# Changing a minibinder at a sheet edge of PLCG1

The surface covered by the binder was a patch of PLCG1 from the mussel Mytilus edulis, made up of an exposed β-strand edge, nearby loops and one side of a helix. It was rich in aromatic and aliphatic side chains. All structures and binding outcomes described here were computed, and none was measured.

Target sequence: MAAQSSVNVAQSAFVCQLCDHNKVEWKCEECGIFLCSTCKEKIHPRLKSSEKHRIVSIQDIWKNIEPWNYGKMTRVEADTLLKKYNHMGDGAFLVRESRTLTGNYILSILIKDETVHLRIHTKEESGQLKYDFNGNLFDSLDNYIEFLKHGTHIFVFGVSDKAISLTKPIPK

Starting minibinder: SDEARRFLARLGLSERQRRELKAFLEDLREEARRDARARARRGQPPKPPSVILVLPGSQTPVFLSERQIEAILAELQ

In silico complex, binder last:
């Protein structure tokens, strides 16, 4: 079942829905609105039953929706970050978009103290972009990643002696 | 097949690497066969193998069908 994204609104440039000019930093789950810190502290508390509302950081929302998604990032930046988290062991990973080939996603994985970078293949099928893992087609990167976490699907010849699975995303 | 032969030639493997590749592909073939039998028992269509091969220094994974695995194994004898 494909989950419809609650972020149909542009992710980074919209403004507070209470004051219409300050940068969004929070979301109230019950009200379904995005608000700035000023309105979170001064306006939202005036709403009925607001003390029972869950107000979450927009930054935490982005981390939780796609915790592995690092946006545009170079290979060198990914190497540095993965080496910093070498203690997480084999399968620790992130997904990045190539800075030189826009629209090309790269899976960067820690394996045996080395970093491995794999291009994520795509295929257009009936006007829809699909993520292609050896003929297994996925509707989203999230589904693609979840598939790789549940099973040993990646064999790095000359580096490891067994196929590995993805484990945990590198923490942001 | 000519495709499998050209694939192996492009890799330039040492004898040790050829043995490692052969052993891995034999394991993958057996896993694929087990999965295919299980799927057939459930009335499900066959799927391509769910493992990819990543070569050192390459960002492009090698996707292998069961037929390609068989052809490569025939060349690795």
């Amino acid at each position: 079942m494909a989950a419809q994204s609650s972020v149909n609104v542009a992710q980074s440039a919209f403004v507070c829905q209470l004051c219409d000019h300050n940068k969004v930093e929070w979301k109230c789950e019950e009200c379904g609105i995005f608000l700035c810190s000023t309105c979170k502290e001064k306006i939202h508390p005036r709403l009925k039953s607001s003390e029972k509302h869950r107000i979450v950081s927009i930054q935490d929302i982005w981390k939780n929706i796609e915790p592995w998604n690092y946006g545009k990032m170079t290979r060198v930046e990914a190497d540095t970050l993965l080496k910093k988290y070498n203690h997480m062991g084999d399968g620790a990973f992130l997904v990045r978009e190539s800075r030189t080939l826009t629209g090309n996603y790269i899976l960067s994985i820690l394996i045996k103290d080395e970093t491995v970078h794999l291009r994520i293949h795509t295929k257009e099928e009936s006007g829809q972009l699909k993520y292609d893992f050896n003929g297994n087609l996925f509707d989203s990167l999230d589904n693609y990643i979840e598939f790789l976490k549940h099973g040993t699907h990646i064999f790095v010849f000359g580096v490891s002696d067994k196929a590995i699975s993805l484990t945990k995303p590198i923490p942001k | 097949s000519d495709e499998a032969r050209r694939f192996l030639a492009r890799l330039g493997l040492s004898e040790r690497q050829r043995r490692e590749l052969k052993a891995f592909l034999e394991d993958l073939r057996e896993e694929a066969r087990r999965d295919a039998r299980a799927r057939a028992r459930r009335g499900q269509p066959p799927k391509p193998p769910s493992v990819i091969l990543v070569l050192p220094g390459s960002q492009t994974p090698v996707f292998l069908s069961e037929r390609q695995i068989e052809a490569i194994l025939a060349e690795l004898q």

The binder's first strand paired with the target's edge through backbone hydrogen bonds, from Ile52 to target His153 and Phe155, and from Val54 to target Phe155 and Phe157. Its second strand ran past target Arg119, His121 and Phe133, while its second helix lay over target Phe155 and Phe157. Each round changed the working design, the best sequence up to that point.

## Round 1: p.Ile52Gln and p.Phe63Ser

Ile52, in the first strand, rested against target Phe133 and Ile154. Phe63, in the second, touched target His121, Phe133 and Asn134. The variant was predicted to be a weaker binder than the working design and was set aside. It could not be placed reliably on the target. Both changes put polar groups beside Phe133, probably at the cost of hydrophobic packing.

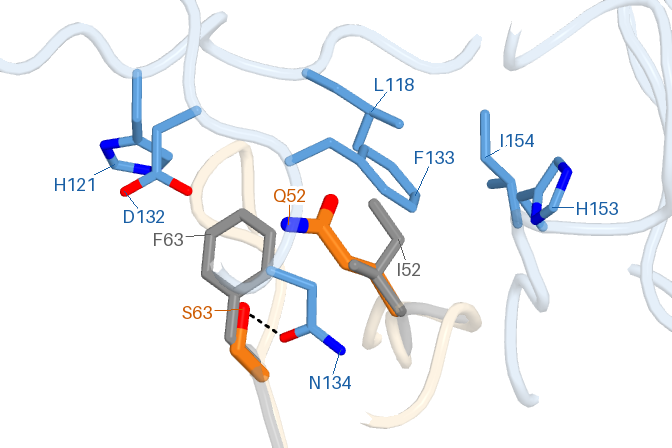
The changes p.Ile52Gln and p.Phe63Ser near target Phe133 and Ile154, with old side chains gray, new ones orange and target residues blue. Throughout, dashed lines are the polar contacts of just the one model drawn; only those that persist from model to model count as bonds in the text.

## Round 2: p.Lys47Leu and p.Pro48Gln

In the loop before the first strand, Lys47 grazed target Asn136 and Pro48 lay against target Gly135. The binder with both changes was a comparable hit in the prediction and was not kept. Leu47 and Gln48 only brushed target His150 and Gly151, and binder Ser50 gained a hydrogen bond to target Thr152. The loop seemed to exchange one loose arrangement for another.

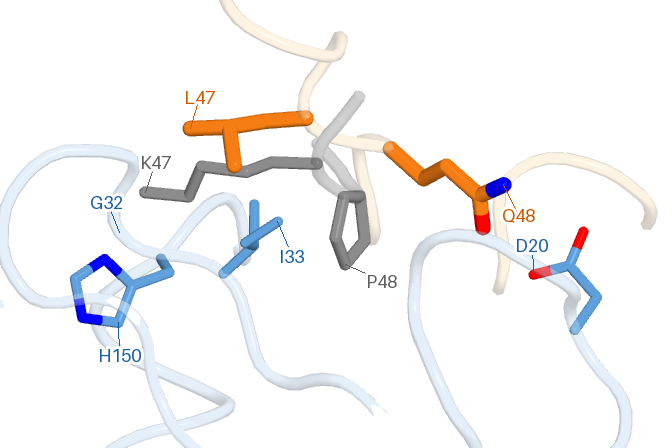
The changes p.Pro48Gln and p.Lys47Leu near target Ile33 and His150, with the old binder laid onto the new pose.

## Round 3: p.Leu21Lys and p.Pro61Thr

Leu21, in the second helix, covered target Phe157, and Pro61, in the second strand, met target His121. Predicted affinity went down, and the pair was dropped. No dependable pose emerged. A charged lysine may have been a poor cover for the aromatic ring, though the threonine could also have contributed.

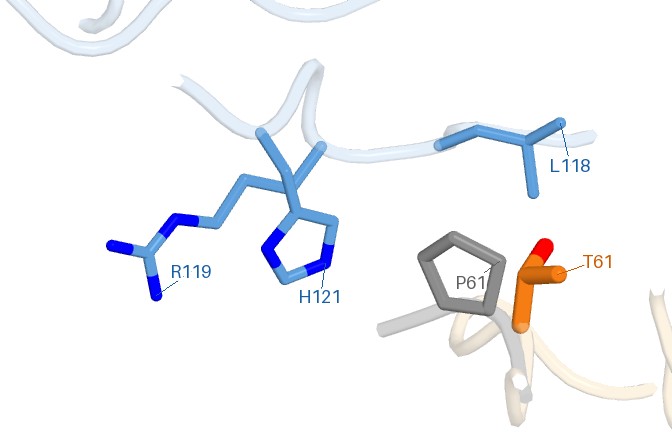
The change p.Pro61Thr near target Leu118, Arg119 and His121, with the variant laid onto the earlier pose.

## Round 4: p.Leu21Thr and p.Gln59Arg

Leu21 was again lifted from target Phe157. Gln59, in the second strand, touched target His117 and made a backbone hydrogen bond with target Arg119. As a result of these changes, computed affinity decreased, and neither was kept. The pose was uncertain. Like lysine, threonine offered less hydrophobic surface than leucine, and the new arginine may have been repelled by basic target residues nearby.

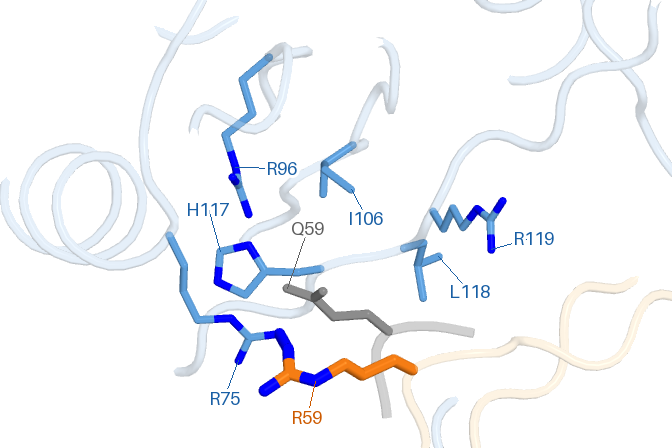
The change p.Gln59Arg near target Arg96, His117 and Arg119.

## Round 5: p.Glu20Arg and p.Leu55Asn

Glu20, in the second helix, skimmed target Phe157, while Leu55, in the first strand, pressed against it. Together the changes seemed not to matter for predicted binding, so the working design stood. Arg20 formed a salt bridge with target Asp161. Asn55 largely withdrew from Phe157, which binder Leu11 now touched. Gains and losses may have cancelled.

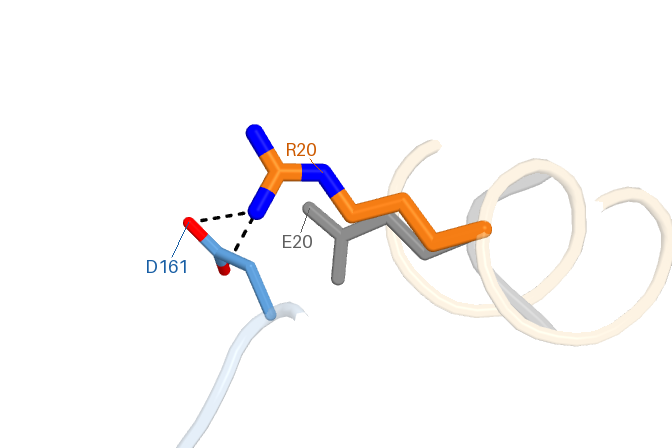
The change p.Glu20Arg beside target Asp161, with the old binder laid onto the new pose.

## Round 6: p.Pro56Tyr and p.Gln59Thr

Pro56, in the loop between the strands, lay on target Phe157, and Gln59 adjoined target His117 and Arg119. The variant was modelled as a weaker binder and was discarded. Its position on the target was unresolved. Losing proline may have loosened the turn, or the shorter threonine may have reached the target less well.

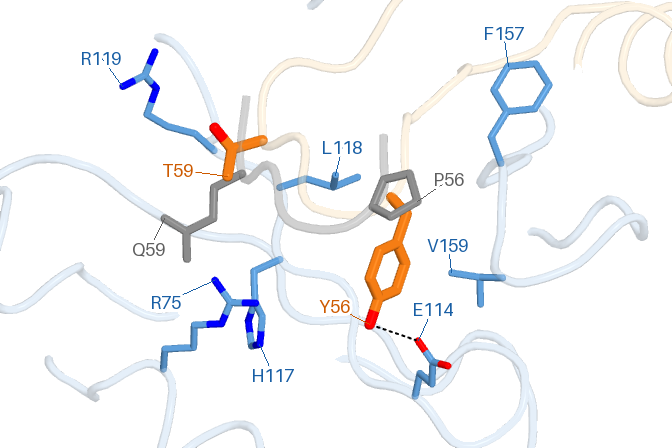
The changes p.Gln59Thr and p.Pro56Tyr near target His117, Arg119 and Phe157.

## Round 7: p.Leu64Gln

Leu64, in the loop after the second strand, had no steady contact with the target. The binder with glutamine was a far stronger predicted hit and became the working design.

Gln64 made no steady contact either, but the interface shifted. Binder Glu20 and Phe24 gained packing on target Phe155 and His153, respectively, and Lys47 hydrogen-bonded to the backbone of target His150. Binder Val51, Pro56 and Gln59 lost packing contacts. The benefit was presumably indirect, since no contact at position 64 explained it.

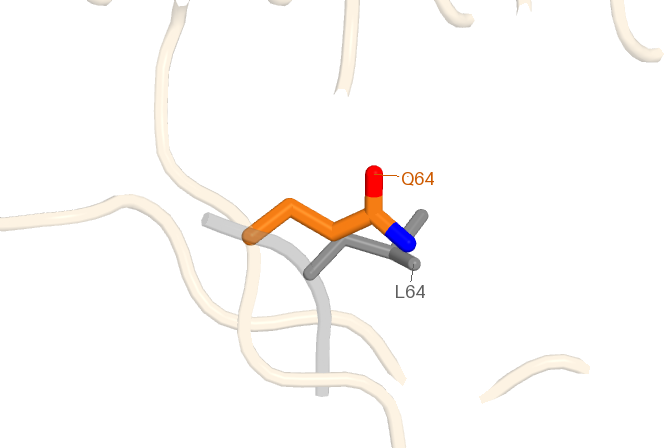
The change p.Leu64Gln, with the old binder laid onto the new pose and no target residue close enough to draw.

## Round 8: p.Val54Leu

Val54 sat against target Leu118 and Val156, with its backbone bonded to the sheet edge. Predicted affinity for the variant fell sharply, and valine stayed. Leu54 kept these contacts, but binder Gln59 lost its packing on target Leu118 and its hydrogen bond to the backbone of target Arg119. The extra carbon may have crowded the second strand away, and leucine also favors strands less than valine does.

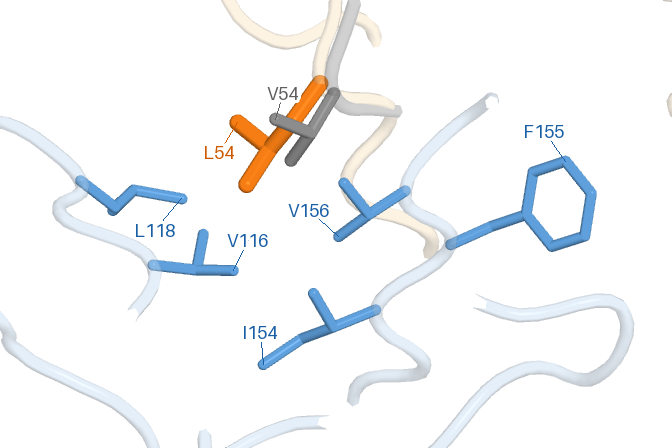
The change p.Val54Leu among target Val116, Leu118 and Val156.

## Round 9: p.Glu31Asn and p.Ile52Trp

Glu31, in the second helix, grazed target His153. Ile52 was now enclosed by target Leu118, Phe133, Thr152 and Ile154. With these changes, computed affinity decreased greatly, and both were dropped. No trustworthy pose was found. Tryptophan was plausibly too large for the pocket, although its effect was not isolated.

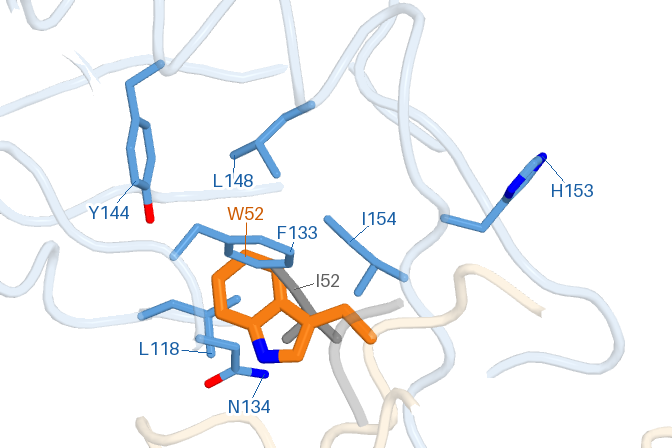
The change p.Ile52Trp among target Leu118, Phe133, Tyr144 and Ile154.

## Round 10: p.Leu13Phe

Leu13, in the loop before the second helix, leaned on target Phe157. The change seemed to hurt predicted binding badly and was not kept. The complex had no well-defined arrangement. Aromatic rings can stack favorably, but a rigid ring probably did not fit the space that leucine occupied.

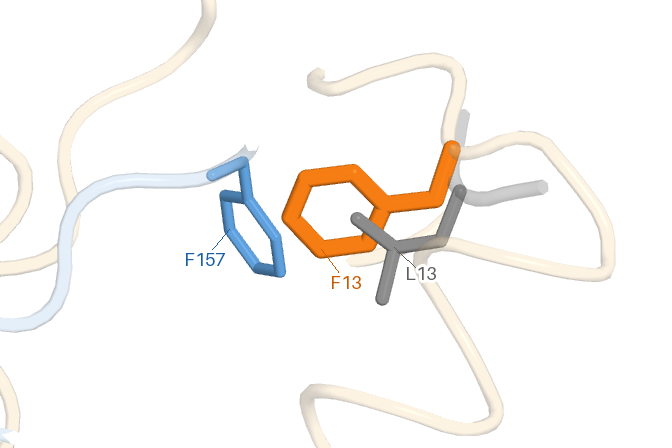
The change p.Leu13Phe beside target Phe157.

## Round 11: p.Leu13Tyr and p.Ser50Ala

Leu13 still touched target Phe157. Ser50, in the first strand, met target Phe133 and Phe147, hydrogen-bonded to target Thr152 and paired with the backbone of target His153. This variant was a far weaker binder in the model and was set aside. Its placement was again unreliable. Alanine lacked serine's hydroxyl, but the previous round suggested that a ring at position 13 could have been enough to cause the loss.

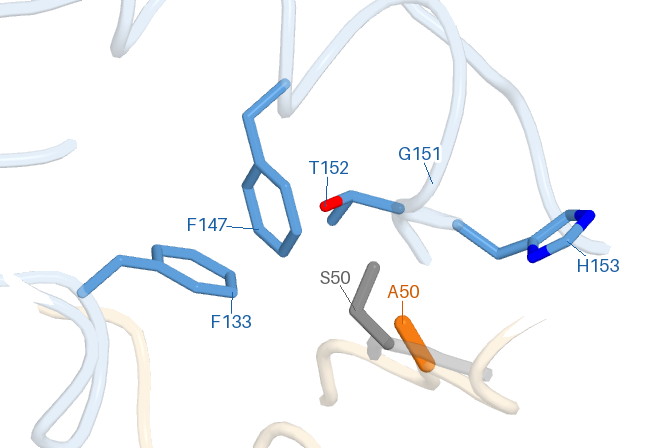
The change p.Ser50Ala near target Phe133, Phe147, Thr152 and His153.

## Round 12: p.Glu20His and p.Phe63Met

Glu20 lay against target Phe155, and Phe63 against target Phe133 and Phe147. The binder with both changes was a much weaker predicted hit and was discarded. It gave no credible pose. Methionine, like serine earlier, may have been a poor substitute for a ring in this aromatic cluster, though neither was tested alone.

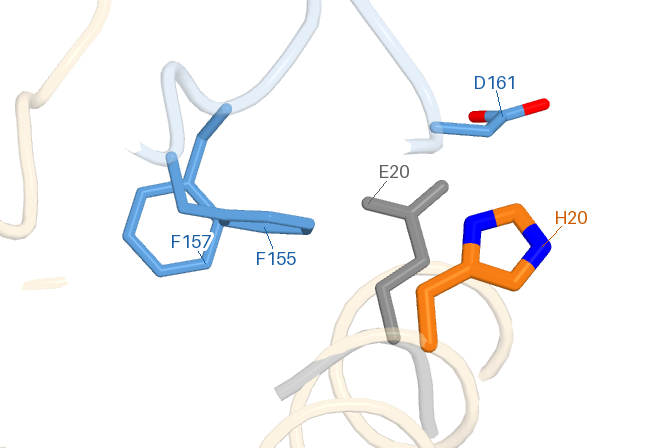
The change p.Glu20His near target Phe155, Phe157 and Asp161.

## Round 13: p.Ala23Arg and p.Pro61Gln

Ala23, in the second helix, made no lasting target contact, while Pro61 touched target Phe133. Predicted affinity went up, and both changes entered the working design.

Neither new side chain held a steady contact. Binder Gln64 gained a hydrogen bond to target Asn136, while binder Glu20, Ser50 and Gln59 lost some packing. Replacing proline may have let the strand settle differently, but threonine here had been part of a weaker predicted pair, and Arg23 could equally have been responsible.

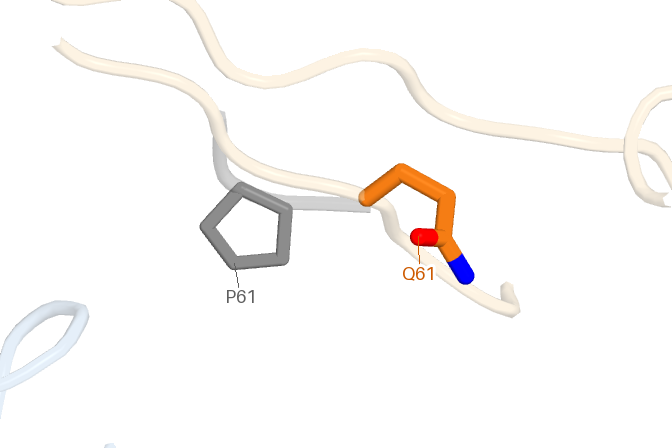
The change p.Pro61Gln, with the old binder laid onto the new pose and no target residue close enough to draw.

## Round 14: p.Ile52Gln and p.Leu53Ile

Ile52 filled its pocket between target Leu118, Phe133, Thr152 and Ile154, and Leu53 spanned target Phe155 and Phe157. As a result of the changes, modelled affinity decreased steeply, and both were dropped. Gln52 retained the backbone bonds but packed only on Phe133, while Ile53 reached only Phe157. Binder Leu28 also lost target His153. Strand pairing apparently could not make up for poorer side-chain fit.

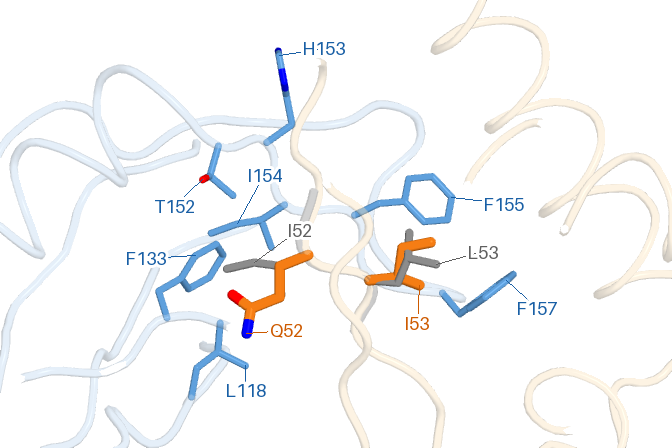
The changes p.Ile52Gln and p.Leu53Ile near target Leu118, Phe133, Phe155 and Phe157.

## Round 15: p.Thr60Val and p.Ser65Thr

Thr60, in the second strand, brushed target Leu118, and Ser65, in the following loop, had no regular contact. The pair seemed to hurt predicted binding and was not carried forward. Val60 and Thr65 behaved much like their predecessors, so the contacts left the decline unexplained.

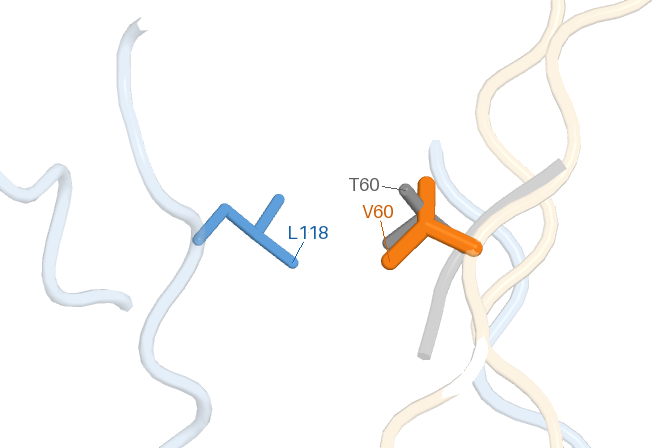
The change p.Thr60Val beside target Leu118.

## Round 16: p.Glu20Lys

Glu20 now lightly touched target Phe155 and Asp161. The lysine variant was predicted to be a weaker binder, and glutamate stayed. Lys20 did form a salt bridge with Asp161, as arginine had in round 5. An exposed ion pair competes with water and may have been worth little, but the contacts did not account for the loss.

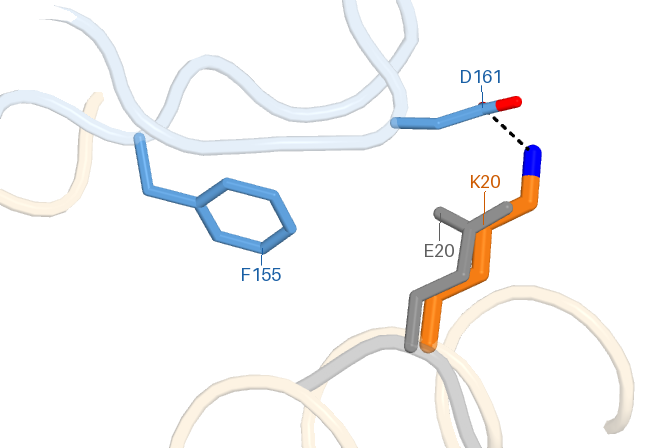
The change p.Glu20Lys near target Phe155 and Asp161.

## Round 17: p.Gln64Leu

Gln64 had come to rest on target Phe133, with hydrogen bonds to target Asn134 and Asn136. The binder with leucine restored was a weaker computed hit and was not kept. Leu64 only grazed Asn134, and binder Val62 lost its packing on Phe133 and Asn134. Despite new contacts from binder Lys47 and Ser50, losing the amide's hydrogen bonds probably loosened this end of the strand.

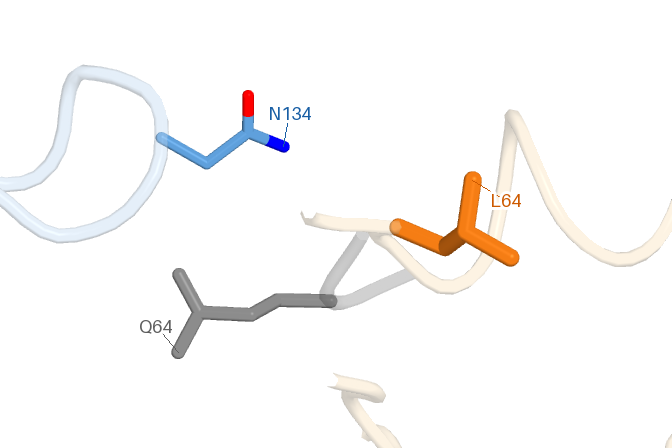
The change p.Gln64Leu beside target Asn134, with the old binder laid onto the new pose.

## Round 18: p.Ser58Gly and p.Gln64Leu

Ser58, in the second strand, skimmed target His117, and Gln64 still bonded to target Asn134 and Asn136. Predicted affinity for this variant went up, and it became the working design.

Neither Gly58 nor Leu64 touched the target steadily. Binder Glu20 gained packing on target Phe155 and Phe157 and a hydrogen bond to the backbone of target Gly158, while binder Lys47 and Val62 lost contacts. Since p.Gln64Leu alone had lowered predicted affinity, the glycine made the difference, at least alongside leucine. Its flexible backbone may have eased the turn between the strands.

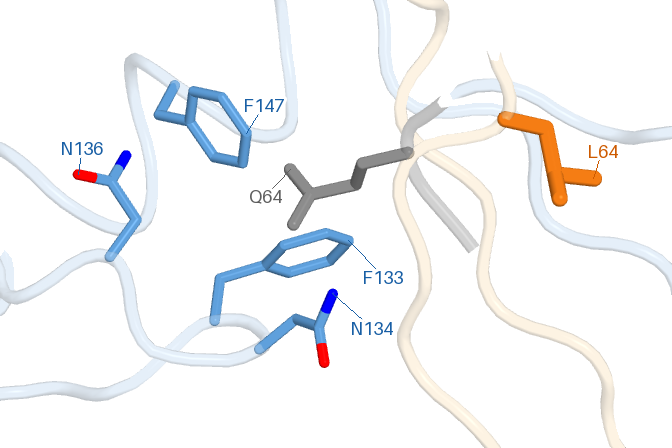
The change p.Gln64Leu near target Phe133, Asn134, Asn136 and Phe147.

## The resulting design

The round 18 variant was the best overall, with a confidently modelled interface and far better predicted binding than the start.

Final sequence: SDEARRFLARLGLSERQRRELKRFLEDLREEARRDARARARRGQPPKPPSVILVLPGGQTQVFLSERQIEAILAELQ

It carried p.Ala23Arg, p.Ser58Gly and p.Pro61Gln, with position 64 back at leucine. In this complex, Gln61 lay on target Phe133 and hydrogen-bonded to target Tyr144 and the backbone of target Asn134.

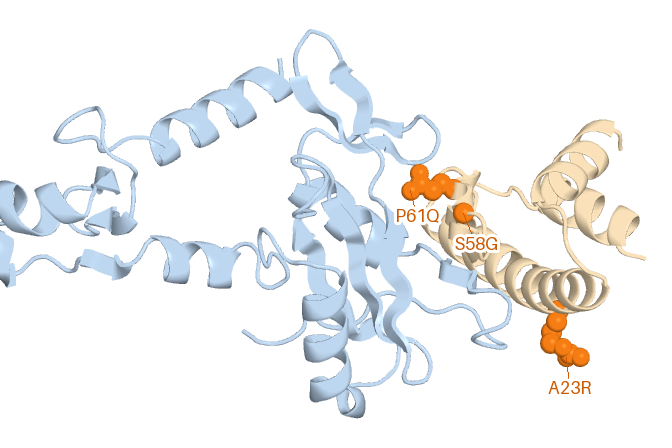
The whole final complex, with the target pale blue, the binder pale orange and side chains that differ from the start as orange spheres.

## What this target asked of a binder

The predictions favored a strand paired with the target edge from His153 to Phe157, carrying closely fitted aliphatic side chains. These were Ile52 in the pocket lined by target Leu118, Phe133 and Ile154, Leu53 across target Phe155 and Phe157, and the small Val54 against target Leu118 and Val156. The favored designs also covered target Phe157 with Leu13 and Leu21, laid Phe24 over target His153 and Phe155, and set the aromatic Phe63 against target Phe133 and Phe147. Polar Ser50, Glu20, Gln59 and Gln61 supplied hydrogen bonds around this core.

The predictions disfavored a ring at binder position 13, leucine at 54 and lysine at 20, despite its salt bridge. Paired changes also argued, less conclusively, against polar residues at 21 or 52, tryptophan at 52 and loss of the ring at 63. The modelled gains came from positions with little or no target contact beforehand, so the results favored preserving the hydrophobic core while varying its surroundings, where the value of a change could depend on the rest of the sequence.